# Design review: a nanobody against a HicB-family antitoxin

The target is the antitoxin component of a bacterial HicB-family toxin-antitoxin system, or possibly one domain of it.

Target sequence: MKKMLKIPLLLEPQVEGGWTITSPLIPELITEIDKIEELNTCVNDAVLAVFELYADSGKQLPATIRTENTGSPVLFDSLIMAEV

Starting nanobody, numbered sequentially along the chain: QVQLVESGGGVVQPGRSLRLSCAASGSFFRILQMGWYRQAPGKQRELVASIISRTGRTNYADSVKGRFTISRDNSKNTMYLQMNSLKPEDTAVYYCYARARPISDDPRHSVYGYWGQGTQVTVSS

Co-folded model of the target and the binder:
């Protein structure tokens, strides 16, 4: 059963372009993207890798990671690149 | 593929220090993060310390804060763990761990985990 996780991310710009992505709540979460539209795919992949590591180690996600009911409204900030 | 080689383990008395090293090698991979895990007999493997390659940011388990220091030397592919004020509870096999991605045009850029073979640290009382 899939759950919606609300994971805080830190996106740090790289000098050559793109971003390094980490989480202040999940030290083992690390990935990077070249374009902002890659964010969801790359973060999902990185989260699955953390889940595998935690399962092997018996470690649990921090209790501060929020799960959201799929039927309830969720306030969420989006990142887009747009010409304005 | 990424290869990780640990060194610096041994047997020491409580209160003494050890320095672990981990050299990473391989081609066509970019290492994003390195770290140390340990596994004591009868216990599960636990994260001890980690460092983000690009930013240098570090993370430590509560049980080692103030005693252990993770660092990189001037070589970006070598990591150290300085272990001070060692206690019998620190006895474990210490594993180097790295997260790396292939250098490729694939926009997904999957990140893989790699383990060393481990080095024994024994703090005898």
């Amino acid at each position: 059963m899939k759950k919606m996780l609300k994971i805080p991310l830190l996106l740090e710009p790289q000098v050559e372009g793109g971003w390094t992505i980490t989480s202040p709540l999940i030290p083992e979460l690390i990935t990077e993207i070249d374009k902002i539209e890659e964010l969801n795919t790359c973060v999902n992949d990185a989260v699955l890798a953390v889940f595998e590591l935690y399962a092997d180690s018996g470690k649990q996600l921090p209790a501060t990671i929020r799960t959201e009911n799929t039927g309830s409204p969720v306030l969420f900030d989006s990142l887009i690149m747009a010409e304005v | 593929q990424v290869q990780l080689v640990e060194s610096g383990g041994g047997v020491v008395q409580p209160g003494r220090s050890l320095r672990l090293s981990c050299a990473a090698s391989g081609s066509f991979f970019r290492i994003l993060q390195m770290g140390w895990y340990r596994q004591a007999p009868g216990k599960q493997r636990e994260l001890v310390a980690s460092i983000i390659s690009r930013t240098g940011r570090t993370n430590y388990a509560d049980s080692v804060k103030g005693r252990f220091t993770i660092s990189r030397d001037n070589s970006k592919n070598t990591m150290y763990l300085q272990m001070n004020s060692l206690k019998p509870e620190d006895t474990a096999v210490y594993y180097c761990y790295a997260r790396a991605r292939p250098i490729s045009d694939d926009p997904r850029h999957s990140v893989y985990g790699y383990w060393g073979q481990g080095t024994q640290v024994t703090v005898s009382s």

All structures and binding effects described here are predicted by computation, and none has been measured.

## 1. Arg57Ser, Arg99Asn and Val111Ile

In the starting binder, our first reference, CDR2's Arg57 forms a salt bridge with target Glu12. In CDR3, Arg99 hydrogen-bonds to the backbone of target Glu28 and rests on Ile30, while Val111 touches target Thr31.

Following these mutations, the binder is predicted to bind about as strongly as before, and the reference stands. Ser57 loses the salt bridge, Asn99 preserves the arginine's contacts, and Ile111 additionally reaches target Asp45, Ala46 and Ala49. Gains and losses may cancel.

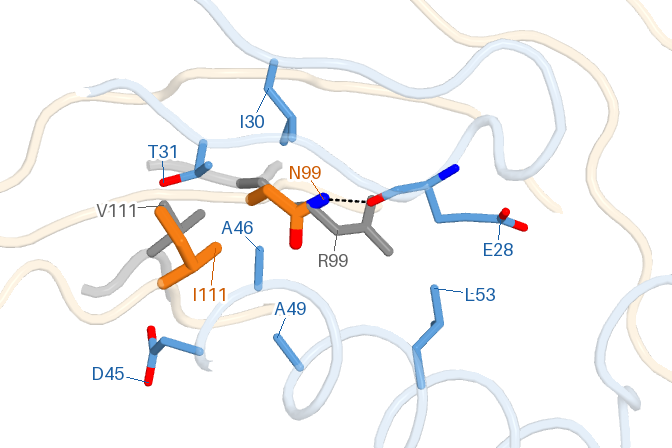
Val111Ile and Arg99Asn near target Glu28, Ile30, Asp45 and Ala49, with old side chains gray, new ones orange and target residues blue. Dashes in these pictures mark polar contacts in a single prediction; the text counts only contacts that most of the models share.

## 2. Arg54Lys, Pro107Met and Ser110Tyr

Arg54 in CDR2 lies against target Gln14 and pairs with Glu16. In CDR3, Pro107 has no persistent contact and Ser110 grazes target Asp45.

This candidate is likely a wash and is not kept. Lys54 reproduces the arginine's contacts, suggesting that either positive side chain serves. Met107 and Tyr110 add nothing, and binder Tyr37 slips off target Leu53.

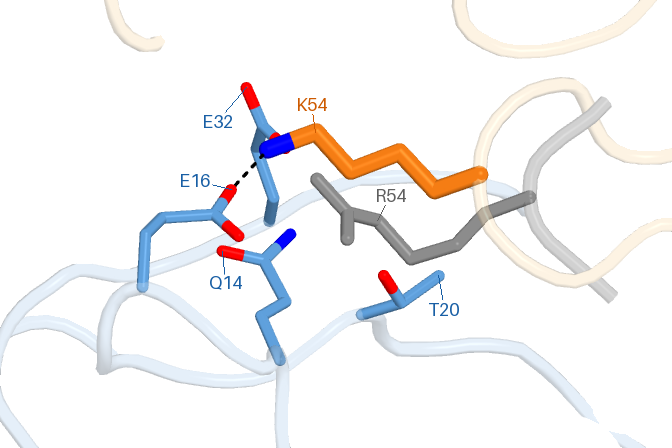
Arg54Lys beside target Gln14 and Glu16.

## 3. Pro107Leu

This candidate changes only Pro107, which has no lasting hold on the target.

With Pro107Leu, the predicted association seems to hold, and the reference is unchanged. Leucine also finds no partner, so its hydrophobic bulk probably has nothing to cover. Binder Gln44 loses a hydrogen bond to the backbone of target Gly58 at no evident cost.

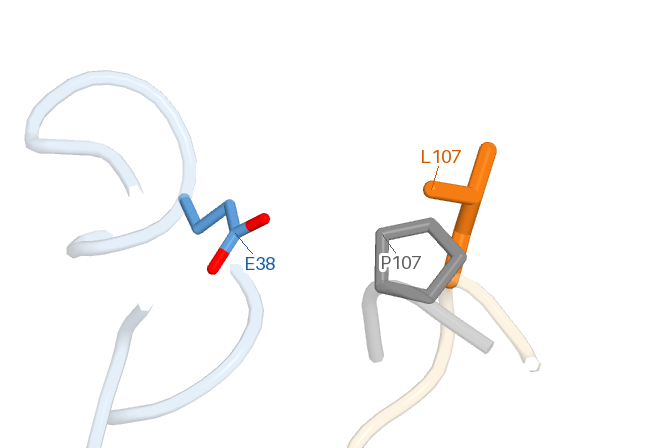
Pro107Leu with target Glu38.

## 4. Thr55Pro, Tyr97Lys and Arg101Lys

Thr55 in CDR2 brushes target Glu12. In CDR3, Tyr97 lies on Leu53 of a target helix, and Arg101 forms a salt bridge with target Glu32.

Predicted affinity after these mutations: reduced, so they are dropped. The candidate has no reliable binding pose from which to read contacts. A charge beside the leucine or a proline constraining CDR2 could be responsible, but neither is tested alone.

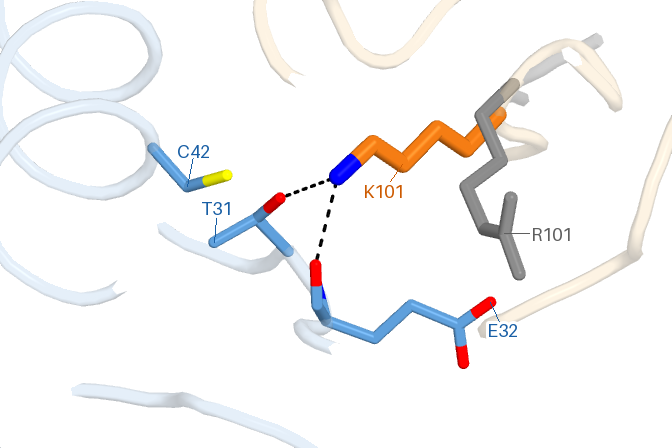
Arg101Lys near target Thr31 and Glu32.

## 5. Leu32Ser

Leu32 in CDR1 sits against target Ile30, Thr31 and Glu32.

Following Leu32Ser, the binder is predicted to bind much more weakly, and the leucine stays. The modelled complex no longer settles into a trustworthy arrangement. A small polar serine probably cannot replace the hydrophobic cover that leucine gives this stretch.

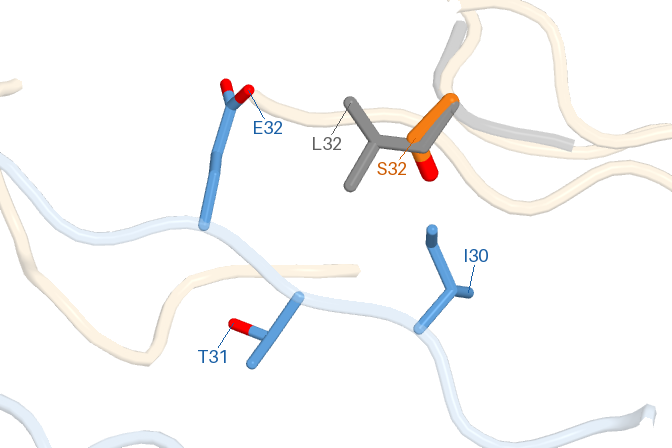
Leu32Ser laid onto the reference pose, beside target Ile30, Thr31 and Glu32.

## 6. Arg57Pro, Tyr97Asn and Arg99Tyr

Arg57 pairs with target Glu12, Tyr97 covers target Leu53, and Arg99 meets target Ile30 and the Glu28 backbone.

This candidate is likely a major setback and is discarded. Its placement on the target is uncertain. Candidate 1 tolerated losing the Arg57 salt bridge, so the proline's rigidity, the missing ring at 97 or crowding at 99 are more plausible causes.

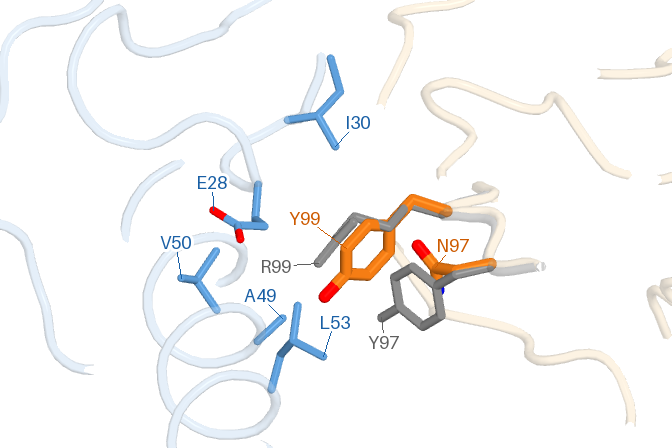
Arg99Tyr and Tyr97Asn laid onto the reference pose, near target Glu28, Ile30 and Leu53.

## 7. Gln33Asp, Asn59Lys and Arg99Lys

All three binder residues face one target loop. Gln33 in CDR1 hydrogen-bonds to the Pro27 backbone and touches Ile30, Asn59 in CDR2 rests on Pro27, and Arg99 contacts Glu28 and Ile30.

With these mutations, the predicted association seems to deteriorate sharply, and none is kept. No dependable pose emerges. Asp33 cannot donate glutamine's side-chain hydrogen bond and may repel target Glu28, though either lysine could share the blame.

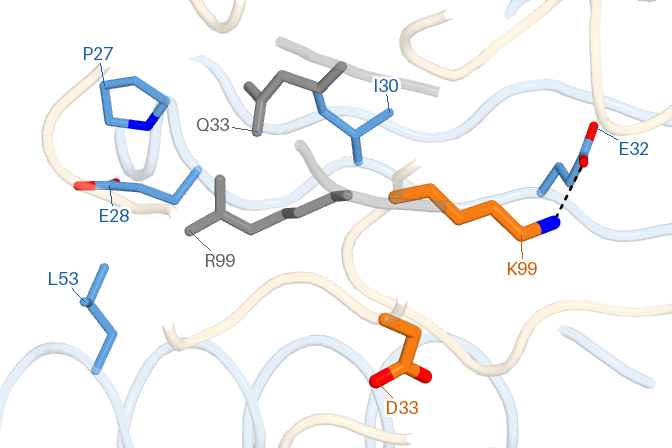
Arg99Lys and Gln33Asp near target Pro27, Glu28 and Ile30.

## 8. Arg99Met, Ser110Leu and Val111Thr

These mutations all fall in CDR3. Arg99 contacts target Glu28 and Ile30, Ser110 skims target Asp45, and Val111 touches target Thr31.

Predicted affinity after these mutations: improved, making this the new reference. Met99 lies against target Ala49. Thr111 also meets that alanine and hydrogen-bonds to target Asp45, which Leu110 only grazes. Nearby, binder Gln33 shifts its hydrogen bond from target Pro27 to Glu28, and binder Arg101 gains one to target Thr31.

An uncharged methionine plausibly suits the nonpolar helix face, while threonine keeps valine's branched shape and adds a hydroxyl. Their individual contributions are unresolved.

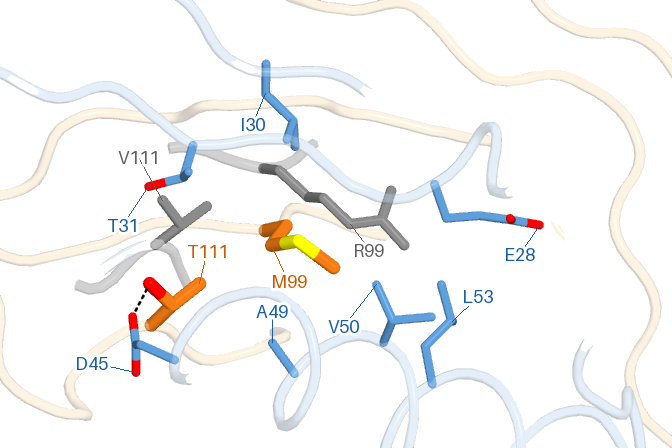
Arg99Met and Val111Thr among target Ile30, Asp45, Ala49 and Val50.

## 9. Thr111Ser

In the new reference, Thr111 engages target Asp45 through backbone and side-chain hydrogen bonds and nestles against Ala49.

Following Thr111Ser, the binder is predicted to bind more weakly, so threonine remains. Serine loses the Asp45 bonds despite retaining a hydroxyl and makes only glancing contact with Ala49. Threonine's methyl group probably fills space and steadies the residue, consistent with branched valine and isoleucine also being accommodated here.

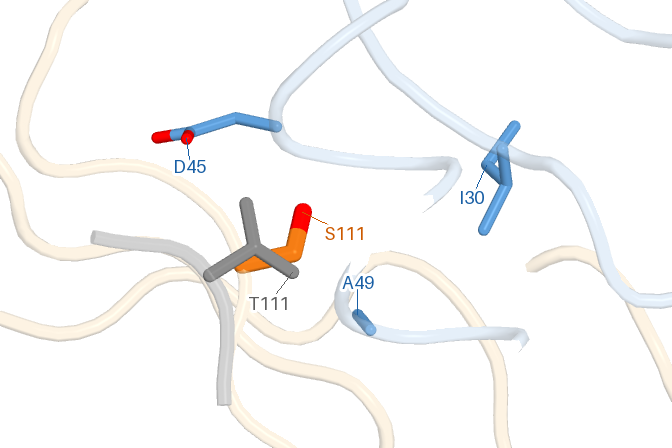
Thr111Ser beside target Ile30, Asp45 and Ala49.

## 10. Tyr97Phe

Tyr97 covers target Leu53, and this mutation removes only its hydroxyl.

Tyr97Phe is likely neutral, and the reference keeps tyrosine. Phe97 still lies on Leu53 and also touches target Glu28, while binder Tyr37 swaps target Leu53 and Ser57 for Glu28 and Lys59. The ring appears to matter more than the hydroxyl.

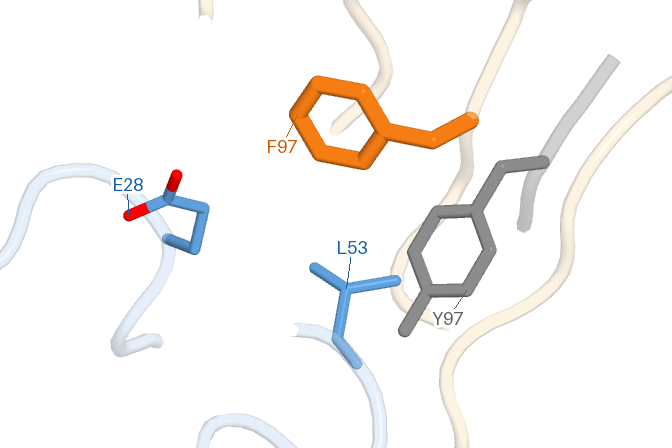
Tyr97Phe with target Glu28 and Leu53.

## 11. Arg30Pro, Leu32Phe and Pro107Lys

In CDR1, Arg30 forms a salt bridge with target Glu32, and Leu32 touches target Ile30 and Glu32. Pro107 lightly brushes target Thr41 and Cys42.

With these mutations, the predicted association seems to deteriorate greatly, and the reference stands. Pro30 and Lys107 have no stable partners, and binder Thr111 loses its side-chain bond to target Asp45. Phe32 keeps the leucine's contacts and adds target Thr31, while binder Arg54 picks up target Glu32. The lost Arg30 pairing or a distorted CDR1 may outweigh those additions.

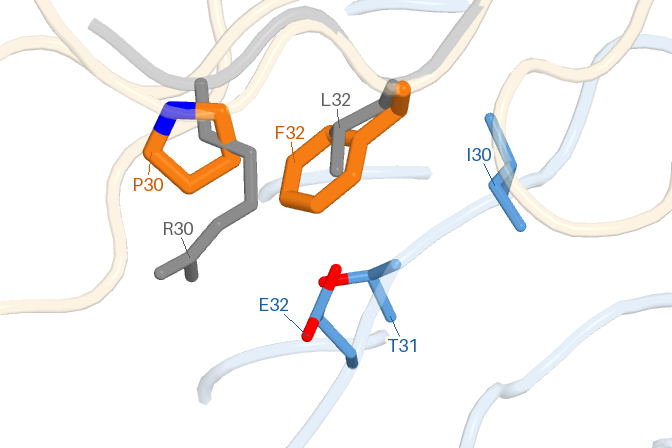
Leu32Phe and Arg30Pro near target Ile30, Thr31 and Glu32.

## 12. Thr55Asn, Asp105Pro and Gly113Ala

Thr55 only just reaches target Glu12. Asp105 and Gly113, both in CDR3, make no sustained contact.

Predicted affinity after these mutations: improved, and this candidate becomes the reference. Asn55 hydrogen-bonds to target Glu12, and Ala113 places a methyl group against target Leu53. Pro105 stays clear of the target but may stiffen the loop. Any of these could contribute. The gain comes even though binder Thr111 loses its side-chain bond to target Asp45, so that bond seems dispensable.

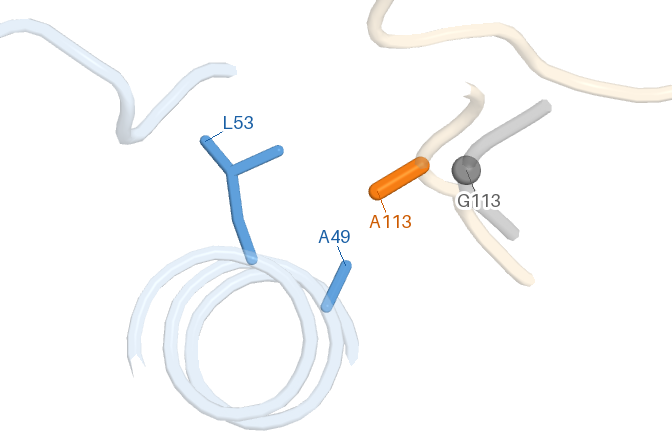
Gly113Ala beside target Ala49 and Leu53.

## 13. Arg30Gly, Leu32Tyr and Arg54Leu

Arg30 pairs with target Glu32, Leu32 rests on target Ile30, and Arg54 contacts target Gln14 and pairs with Glu16.

Following these mutations, the binder is predicted to bind far more weakly, and they are rejected. Gly30 and Leu54 give up their salt bridges, and binder Arg101 loses hydrogen bonds to target Thr31 and Glu32. Tyr32 spans target Ile30 to Glu32. Removing positive charge opposite an acidic surface is a likely cause, although the larger ring may also fit poorly.

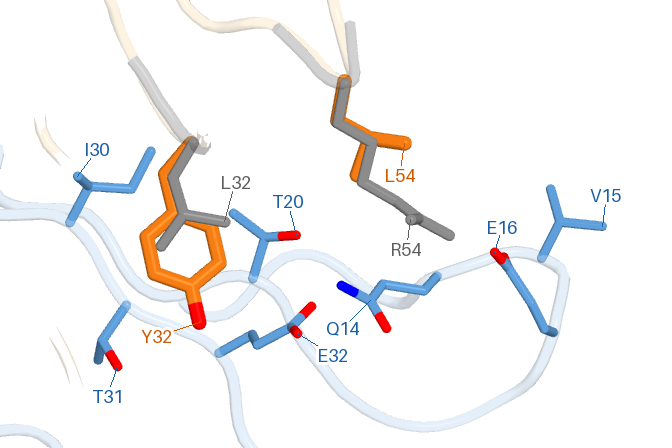
Leu32Tyr and Arg54Leu near target Gln14, Glu16, Ile30 and Glu32.

## 14. Arg54Lys, Tyr97Glu and Leu110Phe

Arg54 engages target Gln14 and Glu16, Tyr97 lies across target Glu28 and Leu53, and Leu110 grazes target Asp45.

This candidate is likely a large setback and goes no further. Lys54 again preserves its contacts, and Phe110 settles against target Asp45. Glu97 disengages, and binder Gln33 and Tyr37 lose hydrogen bonds to target Pro27 and Glu28. Tyr97Glu is the leading suspect because it removes the ring from a leucine and puts negative charge near a glutamate.

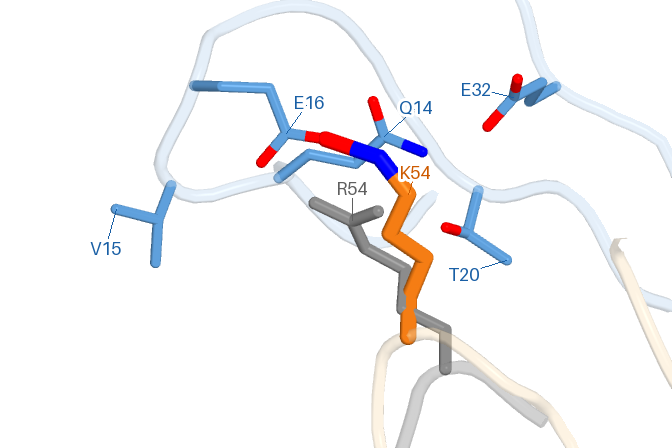
Arg54Lys with target Gln14, Glu16 and Thr20.

## 15. Ile103Arg

Ile103 sits in CDR3 without a regular target partner.

With Ile103Arg, the predicted association seems to hold, leaving the reference in place. The arginine finds no partner either. Positive charge alone apparently offers little, even against this acidic target, when no carboxylate is within reach.

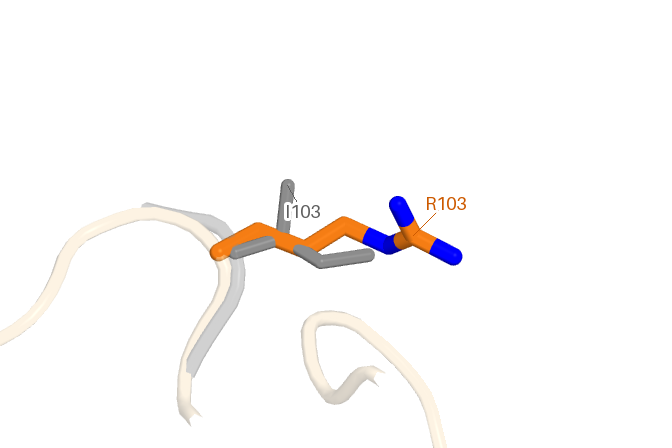
Ile103Arg, with no target residue close enough to draw.

## 16. Leu32Ile, Leu110Ala and Ala113Val

Leu32 touches target Ile30, Leu110 skims target Asp45, and Ala113 meets target Leu53.

Predicted affinity after these mutations: greatly reduced, so the reference is retained. Ile32 contacts target Ile30 and Glu32, Ala110 still grazes target Asp45, and Val113 reaches target Ala49, Glu52 and Leu53. Binder Asn55 loses its bond to target Glu12. The contacts do not readily explain so large a drop, though branching at 32 or 113 might strain the fit.

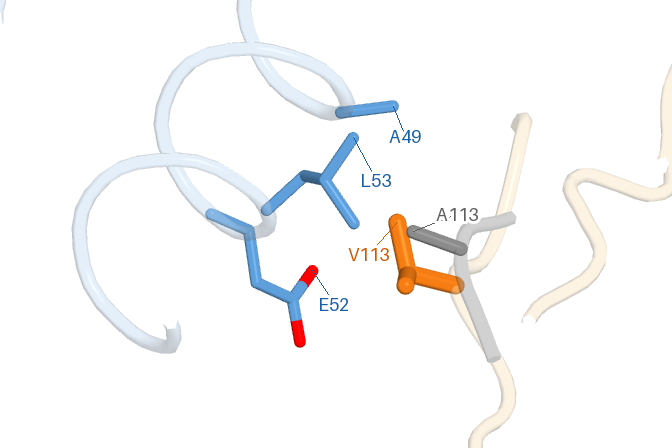
Ala113Val against target Ala49, Glu52 and Leu53.

## 17. Pro107Glu

In the current reference, Pro107 has no consistent contact with the target.

Following Pro107Glu, the binder is predicted to bind more strongly, and the mutation is adopted. Glu107 itself stays off the target, but binder Arg108 gains a salt bridge with target Glu38, Arg101 gains one with target Glu32, and Thr111 reaches target Ala46. Glutamate may help organize this arginine-rich loop. Simply removing proline seems insufficient, since leucine and methionine brought no gain in earlier backgrounds.

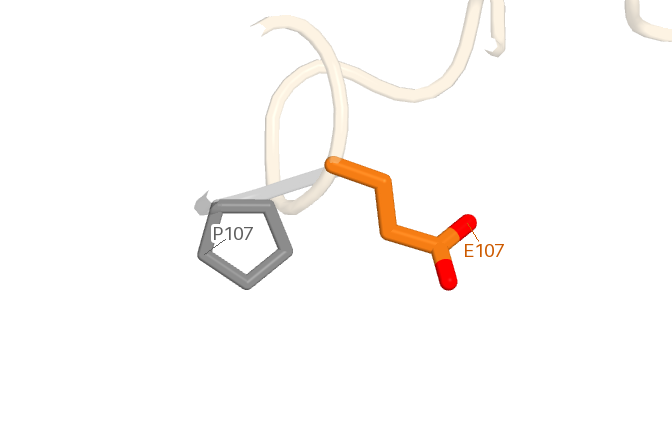
Pro107Glu, with no target residue near enough to show.

## The resulting design

Candidate 17 is the best overall, with a confidently modelled interface and much stronger predicted binding than the start. It carries Thr55Asn, Arg99Met, Asp105Pro, Pro107Glu, Ser110Leu, Val111Thr and Gly113Ala.

Final sequence: QVQLVESGGGVVQPGRSLRLSCAASGSFFRILQMGWYRQAPGKQRELVASIISRNGRTNYADSVKGRFTISRDNSKNTMYLQMNSLKPEDTAVYYCYAMARPISPDERHLTYAYWGQGTQVTVSS

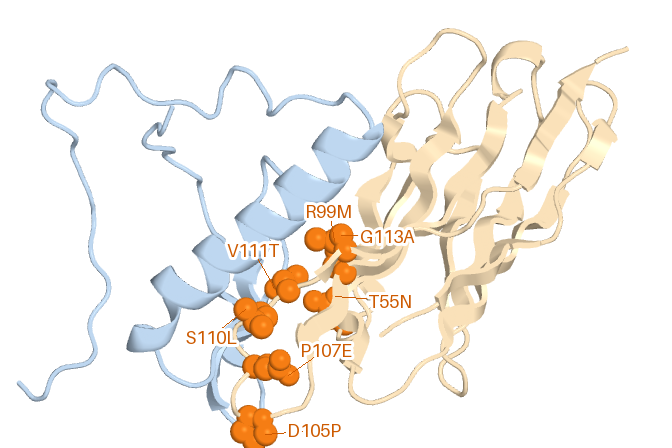
The whole final complex, with the target pale blue, the binder pale orange and side chains that differ from the start as orange spheres.

## What this target wants from a binder

The predictions favor close nonpolar packing over target Ile30 and the helix face bearing Ala46, Ala49, Val50 and Leu53. On the binder, that means leucine at 32, an aromatic ring at 97 and a branched residue such as threonine at 111. Met99 and Ala113 extend the packing, though each arrived with other mutations. Framework Tyr37 and Trp115 also cover target Leu53.

Around this patch, the models favor positive charges and hydrogen-bond donors with specific partners. Binder Arg30 and Arg101 meet target Glu32, arginine or lysine at 54 meets target Glu16, and Arg108 meets target Asp34 and Glu38. Binder Asn55 and the seemingly less critical Arg57 engage target Glu12, while Gln33 bonds to the target's Pro27 backbone. Glutamate at binder position 107 appears to help indirectly.

The clearest substitutions to avoid are serine at binder positions 32 and 111. Other replacements of Leu32, nonaromatic residues at 97, aspartate at 33, proline at 55 or 57 and loss of Arg30 all accompany weaker predicted binding, but only in combination with other mutations.